# Mutational analysis of a minibinder against a Streptomyces glyoxalase-like protein

The target was a glyoxalase-like domain-containing protein from Streptomyces.

Target sequence: MVIESPDPVALGAFWSAVLESSIDSGTDGVVIRFGQHREQLLYIIEGSGRHSRGHEPFMCVTAADATLDEEVDRLVKLGAVVIKRKWNVNRELNVGFALMADTEGNCFQVLSSNEEVQAAERMLESESW

Starting binder sequence: SDHHLMNFGPKEIKQLIEKAKKIDNKYVQKALKDLEEAIKEYEEADSEENREEKSEALQYAIAAAYSTGPFRNIVLQ

Folding the sequences together gives this model.
Amino acid sequence: MVIESPDPVALGAFWSAVLESSIDSGTDGVVIRFGQHREQLLYIIEGSGRHSRGHEPFMCVTAADATLDEEVDRLVKLGAVVIKRKWNVNRELNVGFALMADTEGNCFQVLSSNEEVQAAERMLESESW
Amino acid sequence: SDHHLMNFGPKEIKQLIEKAKKIDNKYVQKALKDLEEAIKEYEEADSEENREEKSEALQYAIAAAYSTGPFRNIVLQ
């Protein structure tokens, strides 16, 4: 996954903190190694820093051990901005997403945790489907 | 802490939809239909302003699909 940035070191510090992962130097920027066994890569490369608002809002983050609200609060403390928040995205289930901007205004989503979605599914099943 | 960072670009979403089409669940099928429509409208957008609007609709459709258990399970594989 690749992000263009006019300041890859600064943006890399933000995303390294978001993903709770290590950061390394790359050819034209930085590389963040994350996930189990550090097999997933986020490249942040020097460029004009195109804002991913209308074109590329496709990055989504979830935390395995945090609710949507807890993760949003954590990311705001790291310098992200909340653009919008939506709940009940599926038949009034208590699940949702937040649209956020990183420290350079790139948009991304935060989704409900796996536990939140599983709890909502159990409630839906109890309604006699 | 494990974090999932996912790319739901048009190519990636279309692949996920193909995997999910066989799921016999009316809520999944509704979400997939809405997602297919949203991605088509996003790809057909003819101005920056229109594309931003369609992108917001696509974000909502992604979140709605992810909120179905069977689709979420495919994404997290």

All structures and binding outcomes reported here were predicted by computation, not measured.

## 1. Glu52→Arg and Tyr66→Lys

Glu52→Arg and Tyr66→Lys, both in helix 3 of the binder, were assessed against the starting design, and the predicted effect was neutral. Glu52 had only grazed target Gly54, and Arg52 lay near the like charge of target Arg50. Lys66 kept the tyrosine's packing against target Leu111 but not Thr62. The pose shifted, with new hydrogen bonds to target Glu56 and Phe58 perhaps offsetting lost packing on Cys60. The starting design remained the current lead.

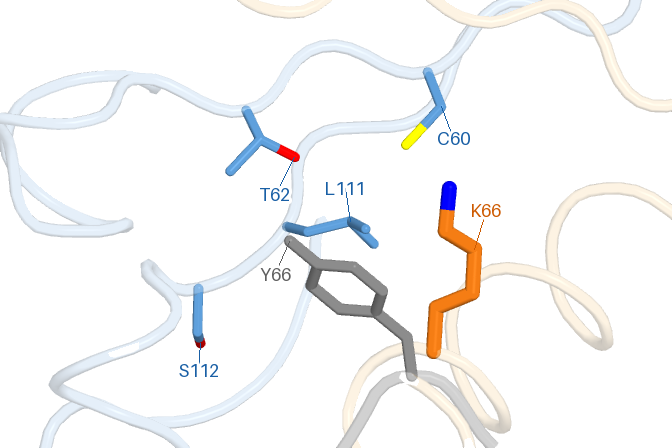
Binder Tyr66→Lys, with the old side chain in gray, the new one in orange, and target Cys60, Thr62, Leu111 and Ser112 in blue. These views use one predicted model apiece and draw its polar contacts as dashes; some don't hold up in repeat predictions, and the text doesn't count them.

## 2. Thr68→Asp and Leu76→Asp

In the mutant carrying Thr68→Asp and Leu76→Asp, modelled binding was about as strong as in the current lead. Asp68, in a binder loop, formed a salt bridge with target Arg91, while position 76 in helix 4 stayed marginal to target Asn114. Binder Gln59 lost its packing against target Leu99 and Gln109, which may have cancelled any benefit. Neither mutation was kept.

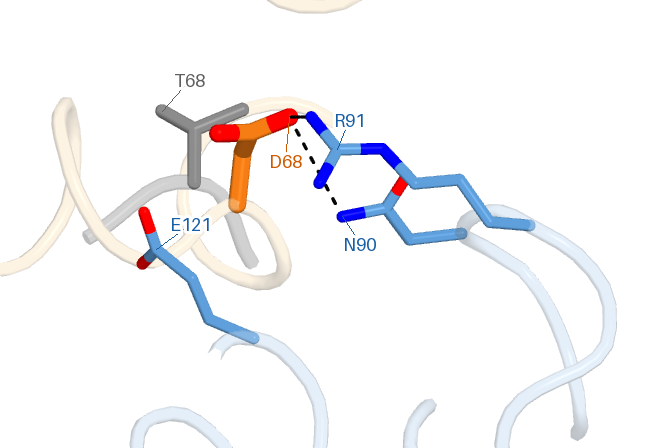
Binder Thr68→Asp with target Asn90, Arg91 and Glu121.

## 3. Met6→Asn and Gly69→Asp

Against the current lead, Met6→Asn with Gly69→Asp was predicted to leave binding essentially unchanged. In the binder's strand, Asn6 lost the packing on target Cys60 but kept the backbone hydrogen bond, which needs no particular side chain. In helix 4, Asp69 gave up a backbone hydrogen bond to target Glu121 and put a like charge beside it. The contacts did not explain why these losses were tolerated, and the pair was dropped.

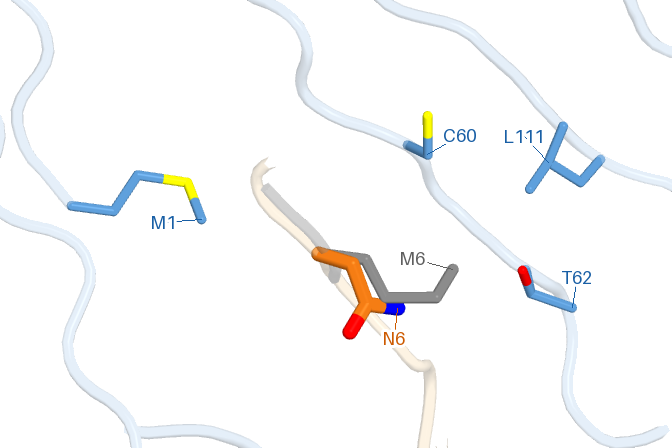
Binder Met6→Asn with target Met1, Cys60, Thr62 and Leu111.

## 4. Asn7→Val and Glu56→Ser

With Asn7→Val and Glu56→Ser in the binder, recognition of the target was expected to continue much as before. Val7 packed against target Met1 and Pro57 from a strand position that had made little contact. Ser56, in helix 3, lost the salt bridge to target Lys84 and found no stable partner. The added nonpolar contact may have balanced that loss, and the current lead stood.

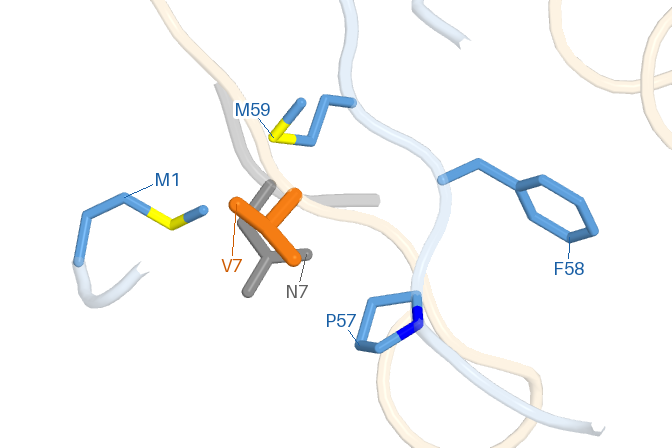
Binder Asn7→Val with target Met1, Pro57, Phe58 and Met59.

## 5. Ser55→Tyr and Glu56→Tyr

Together, Ser55→Tyr and Glu56→Tyr raised the binder's predicted affinity. Where serine had scarcely reached the target, Tyr55 lay against target Glu56 and Phe58 and hydrogen-bonded to the Pro57 backbone. Tyr56 exchanged the salt bridge with target Lys84 for packing on Leu99, and binder Tyr42 and Arg51 gained polar contacts with target Glu56. The two rings probably filled space between helix 3 and the target, although their contributions were not separated. This mutant became the current lead.

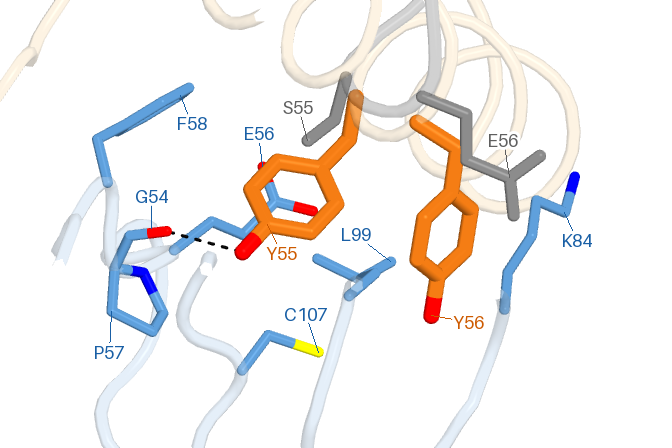
Binder Ser55→Tyr and Glu56→Tyr with target Glu56, Pro57, Phe58, Lys84 and Leu99.

## 6. Tyr42→Pro and Gln59→Gly

Tyr42→Pro with Gln59→Gly was assessed, and the prediction was a large loss. The mutant could not be placed reliably on the target. In the current lead, binder Tyr42 had contacted target Glu56 and Phe58, and binder Gln59 had hydrogen-bonded to target Pro57 and Gln109. Proline and glycine both tend to destabilize helices, so helix 2, helix 3 or both may have been disrupted. The mutant was discarded.

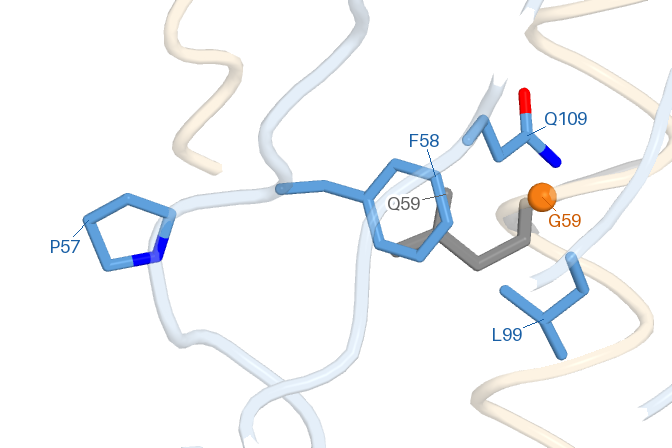
Binder Gln59→Gly with target Pro57, Phe58, Leu99 and Gln109.

## 7. Tyr55→Gln and Tyr60→Asp

In the mutant with Tyr55→Gln and Tyr60→Asp, both in helix 3, computed binding was weaker than in the current lead. Gln55 retained only the contact with target Phe58. Tyr60 had rested against target Lys86 and Phe97, whereas Asp60 still touched Phe97 and formed salt bridges with target Lys84 and Lys86. These charge pairs apparently did not make up for the two missing rings, and neither mutation was kept.

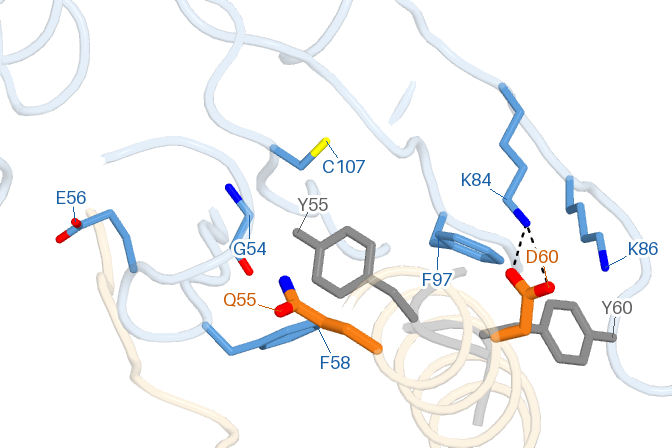
Binder Tyr60→Asp and Tyr55→Gln with target Glu56, Phe58, Lys84, Lys86 and Phe97.

## 8. Tyr42→Phe, Tyr55→Asn and Tyr56→Gln

Relative to the current lead, Tyr42→Phe, Tyr55→Asn and Tyr56→Gln were predicted to give a poorer binder. Phe42 preserved its packing but, lacking a hydroxyl, lost the hydrogen bond to target Glu56. Asn55 contacted only target Phe58, and Gln56 no longer reached target Leu99. The smaller amides probably covered this surface less well, though no single mutation could be blamed. All three were dropped.

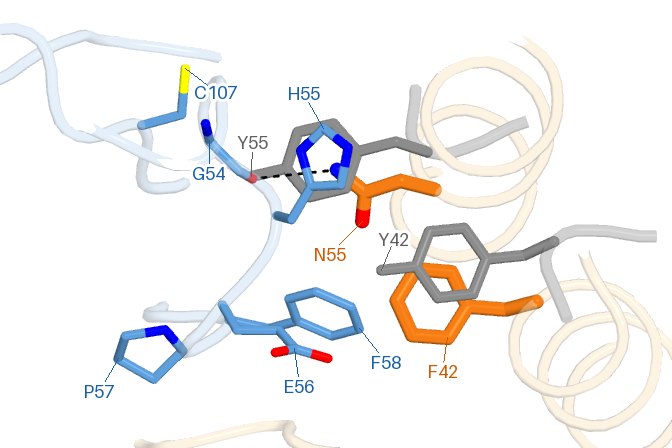
Binder Tyr55→Asn and Tyr42→Phe with target His55, Glu56, Pro57 and Phe58.

## 9. Tyr55→Ala and Tyr60→Asp

With Tyr55→Ala and Tyr60→Asp, recognition was expected to deteriorate. Ala55 only skimmed target His55, Glu56 and Phe58. Asp60 again paired with target Lys84 and Lys86, this time without packing on Phe97. Salt bridges carry a cost in stripping water from the charges, which may explain why they again seemed a poor exchange for aromatic packing. The current lead was retained.

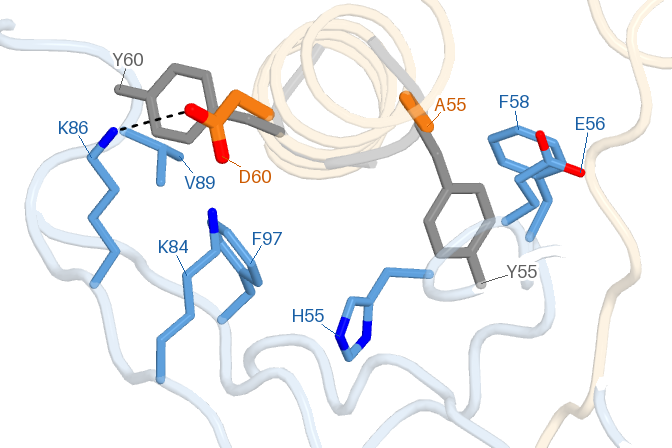
Binder Tyr60→Asp and Tyr55→Ala with target Phe58, Lys84, Lys86 and Phe97.

## 10. Tyr55→Ala and Gly69→Thr

Tyr55→Ala with Gly69→Thr kept predicted affinity about level with the current lead. Ala55 again made little contact, while Thr69 kept the backbone hydrogen bond to target Glu121 and added one through its side chain. Comparison with mutant 9 suggested that Asp60 had been the more damaging change there, although Thr69 might have masked a cost of Ala55 here. The pair was not carried forward.

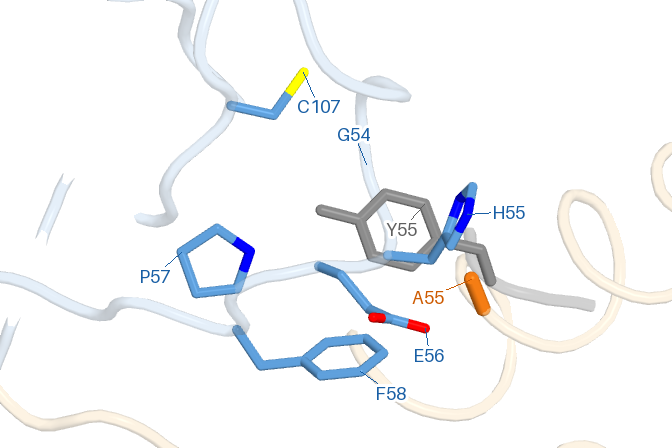
Binder Tyr55→Ala with target Glu56, Pro57, Phe58 and Cys107.

## 11. Tyr42→Phe and Leu58→Gly

Assessment of Tyr42→Phe with Leu58→Gly gave a large predicted loss. No dependable binding geometry emerged. Both original side chains had lain against target Phe58. Because Phe42 had been compatible with a defined pose in mutant 8, glycine was the likelier cause, since it removed a hydrophobic side chain and could have loosened helix 3. The mutant was rejected.

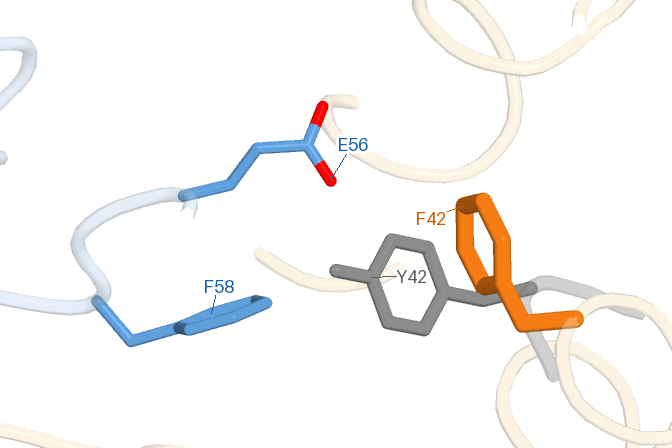
Binder Tyr42→Phe, superimposed on the current lead's pose, with target Glu56 and Phe58.

## 12. Asn7→Glu and Lys26→Tyr

In the mutant carrying Asn7→Glu and Lys26→Tyr, modelled binding was far weaker than in the current lead. Glu7 kept the packing on target Met1 and added Pro57. In helix 2, Lys26 had merely brushed target Glu92, and Tyr26 made no persistent contact. Elsewhere, binder Pro10 and Tyr42 came away from target Phe58, and Tyr42 lost its hydrogen bond to target Glu56. Contacts at the mutated sites did not explain so large a decline. Neither mutation was kept.

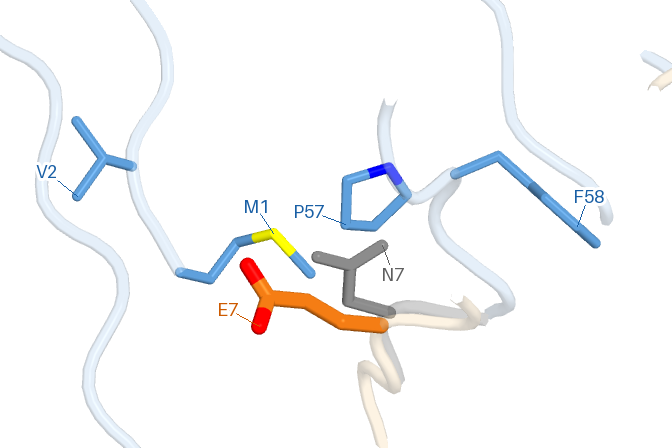
Binder Asn7→Glu with target Met1, Val2, Pro57 and Phe58.

## 13. Met6→Tyr, Tyr55→Phe and Tyr56→Lys

Met6→Tyr, Tyr55→Phe and Tyr56→Lys together sharply lowered predicted affinity. Tyr6 maintained the backbone pairing with target Cys60 and added packing on it. However, Phe55 lost the hydrogen bond to target Pro57 and most of its packing, and Lys56 lost contact with target Leu99. Weaker anchoring of helix 3 was a plausible cause, but the three effects could not be separated. The current lead stood.

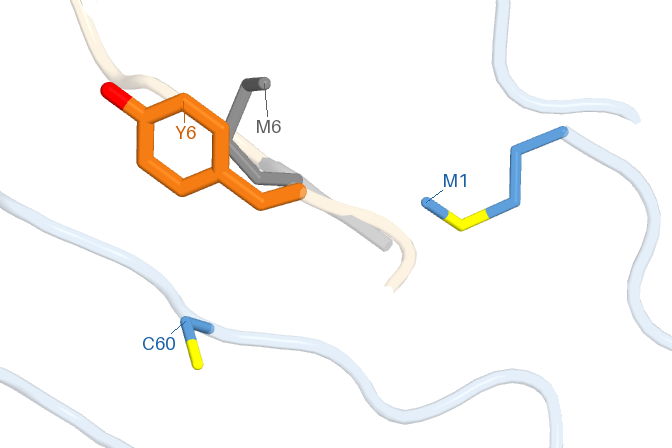
Binder Met6→Tyr with target Met1 and Cys60.

## 14. Tyr42→His and Ser67→His

Tyr42→His with Ser67→His was assessed, and the prediction was a gain. His42 kept the hydrogen bond to target Glu56 without the tyrosine's packing. At the end of helix 3, where serine had made only glancing contacts, His67 packed against target Val95, Gly96 and Leu111 and formed hydrogen bonds with Asn90 and Gly96. A larger, polar ring filling this site was the likeliest explanation, though contacts also rearranged at the binder's N terminus. Both mutations entered the current lead.

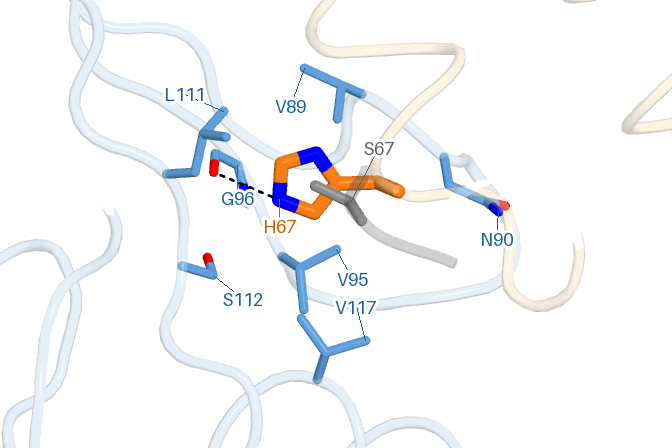
Binder Ser67→His with target Asn90, Val95, Gly96 and Leu111.

## 15. Phe8→Met, His42→Leu and Gln59→Ser

Against the current lead, Phe8→Met, His42→Leu and Gln59→Ser were predicted to give a better binder. Met8, just past the strand, preserved the backbone bond to target Phe58 and the packing on Cys60. Leu42 had no lasting target contact. Ser59 gave up the glutamine's side-chain hydrogen bonds and some packing, but stayed against target Gln109 and reached Phe97. These contacts did not readily explain the gain, which may have reflected closer seating of the strand, as binder Asn7 newly engaged target Pro57, Phe58 and Met59. All three mutations were carried forward.

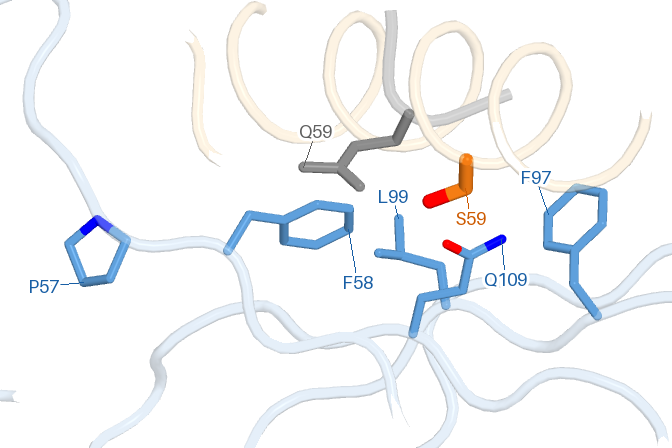
Binder Gln59→Ser with target Pro57, Phe58, Phe97, Leu99 and Gln109.

## 16. Leu5→Tyr, Glu52→Ala and Tyr56→Phe

With Leu5→Tyr, Glu52→Ala and Tyr56→Phe, recognition was expected to deteriorate severely. Leu5, in the binder's strand, had occupied a hydrophobic pocket formed by target Met1, Trp15, Leu19, Phe34, Leu42, Met59 and Val61. Tyr5 touched only Phe34. Ala52 lost contact with target Ile83, whereas Phe56 retained target Lys84 and Phe97 and added Leu99. The probable cause was a tyrosine too bulky and polar for the pocket. The mutant was discarded.

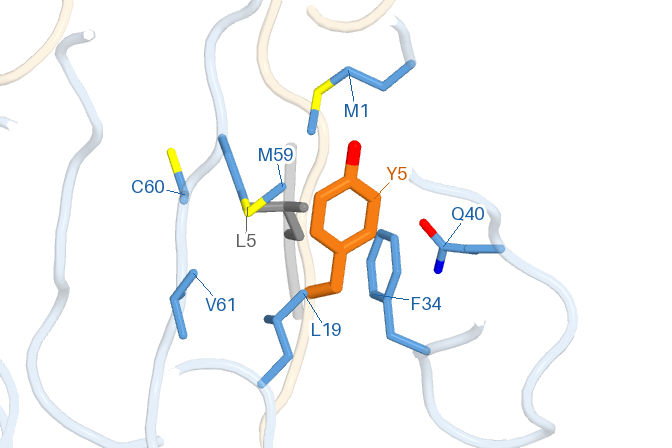
Binder Leu5→Tyr with target Met1, Leu19, Phe34, Met59 and Val61.

## 17. Leu5→Val, Tyr55→Ala and Tyr56→Asp

Leu5→Val, Tyr55→Ala and Tyr56→Asp greatly lowered predicted affinity. The shorter Val5 reached only target Phe34, Met59 and Val61. Ala55 touched target Glu56 instead of Phe58, Leu99 and Cys107, and Asp56 replaced aromatic packing with a hydrogen bond to target His55 and a salt bridge to Lys84. An underfilled pocket and the missing rings probably both contributed, and the mutations were not kept.

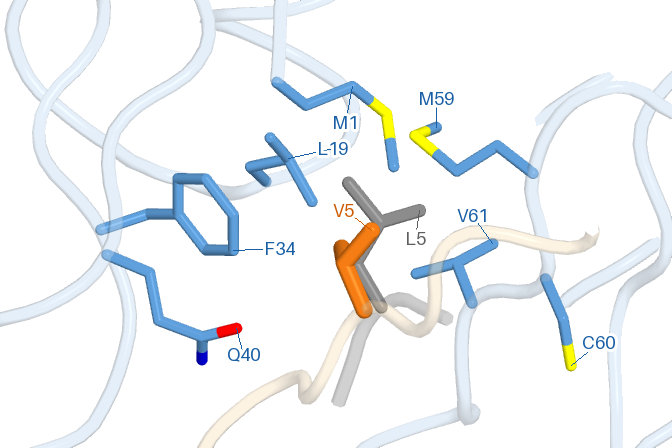
Binder Leu5→Val with target Met1, Leu19, Phe34, Met59 and Val61.

## Final design and target preferences

Mutant 15 was the best design overall and was predicted to bind far better than the start, with a confidently modelled interface. Its net mutations were Phe8→Met, Tyr42→Leu, Ser55→Tyr, Glu56→Tyr, Gln59→Ser and Ser67→His.

Final binder sequence: SDHHLMNMGPKEIKQLIEKAKKIDNKYVQKALKDLEEAIKELEEADSEENREEKYYALSYAIAAAYHTGPFRNIVLQ

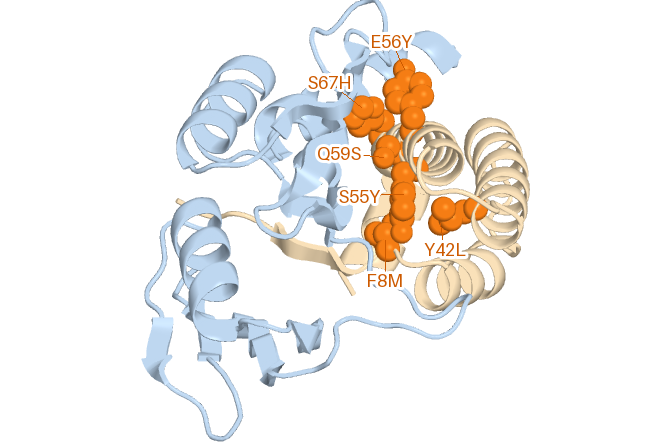
The final complex, with the target in pale blue, the binder in pale orange and the side chains that differ from the start as orange spheres.

The predictions favored a binder that paired its backbone at positions 4, 6 and 8 with target Thr62, Cys60 and Phe58, and placed leucine at position 5 in the adjacent hydrophobic pocket. Along helix 3, they favored tyrosines at 55, 56 and 60 over target Phe58, Phe97, Leu99 and the nearby lysines, with leucine at 58 against target Phe58. Serine or glutamine suited position 59 beside target Gln109, and histidine suited position 67 near target Val95. Binder Arg72 supplied a salt bridge to target Glu121, while position 42 accepted tyrosine, histidine or leucine.

Because mutations were always combined, individual liabilities remained inferences. The predictions disfavored designs with tyrosine or valine at binder position 5, aspartate at 60, Glu7 together with Tyr26, or proline or glycine at the sites tested in helices 2 and 3. In general, they favored well-fitted hydrophobic and aromatic packing over salt bridges gained at its expense.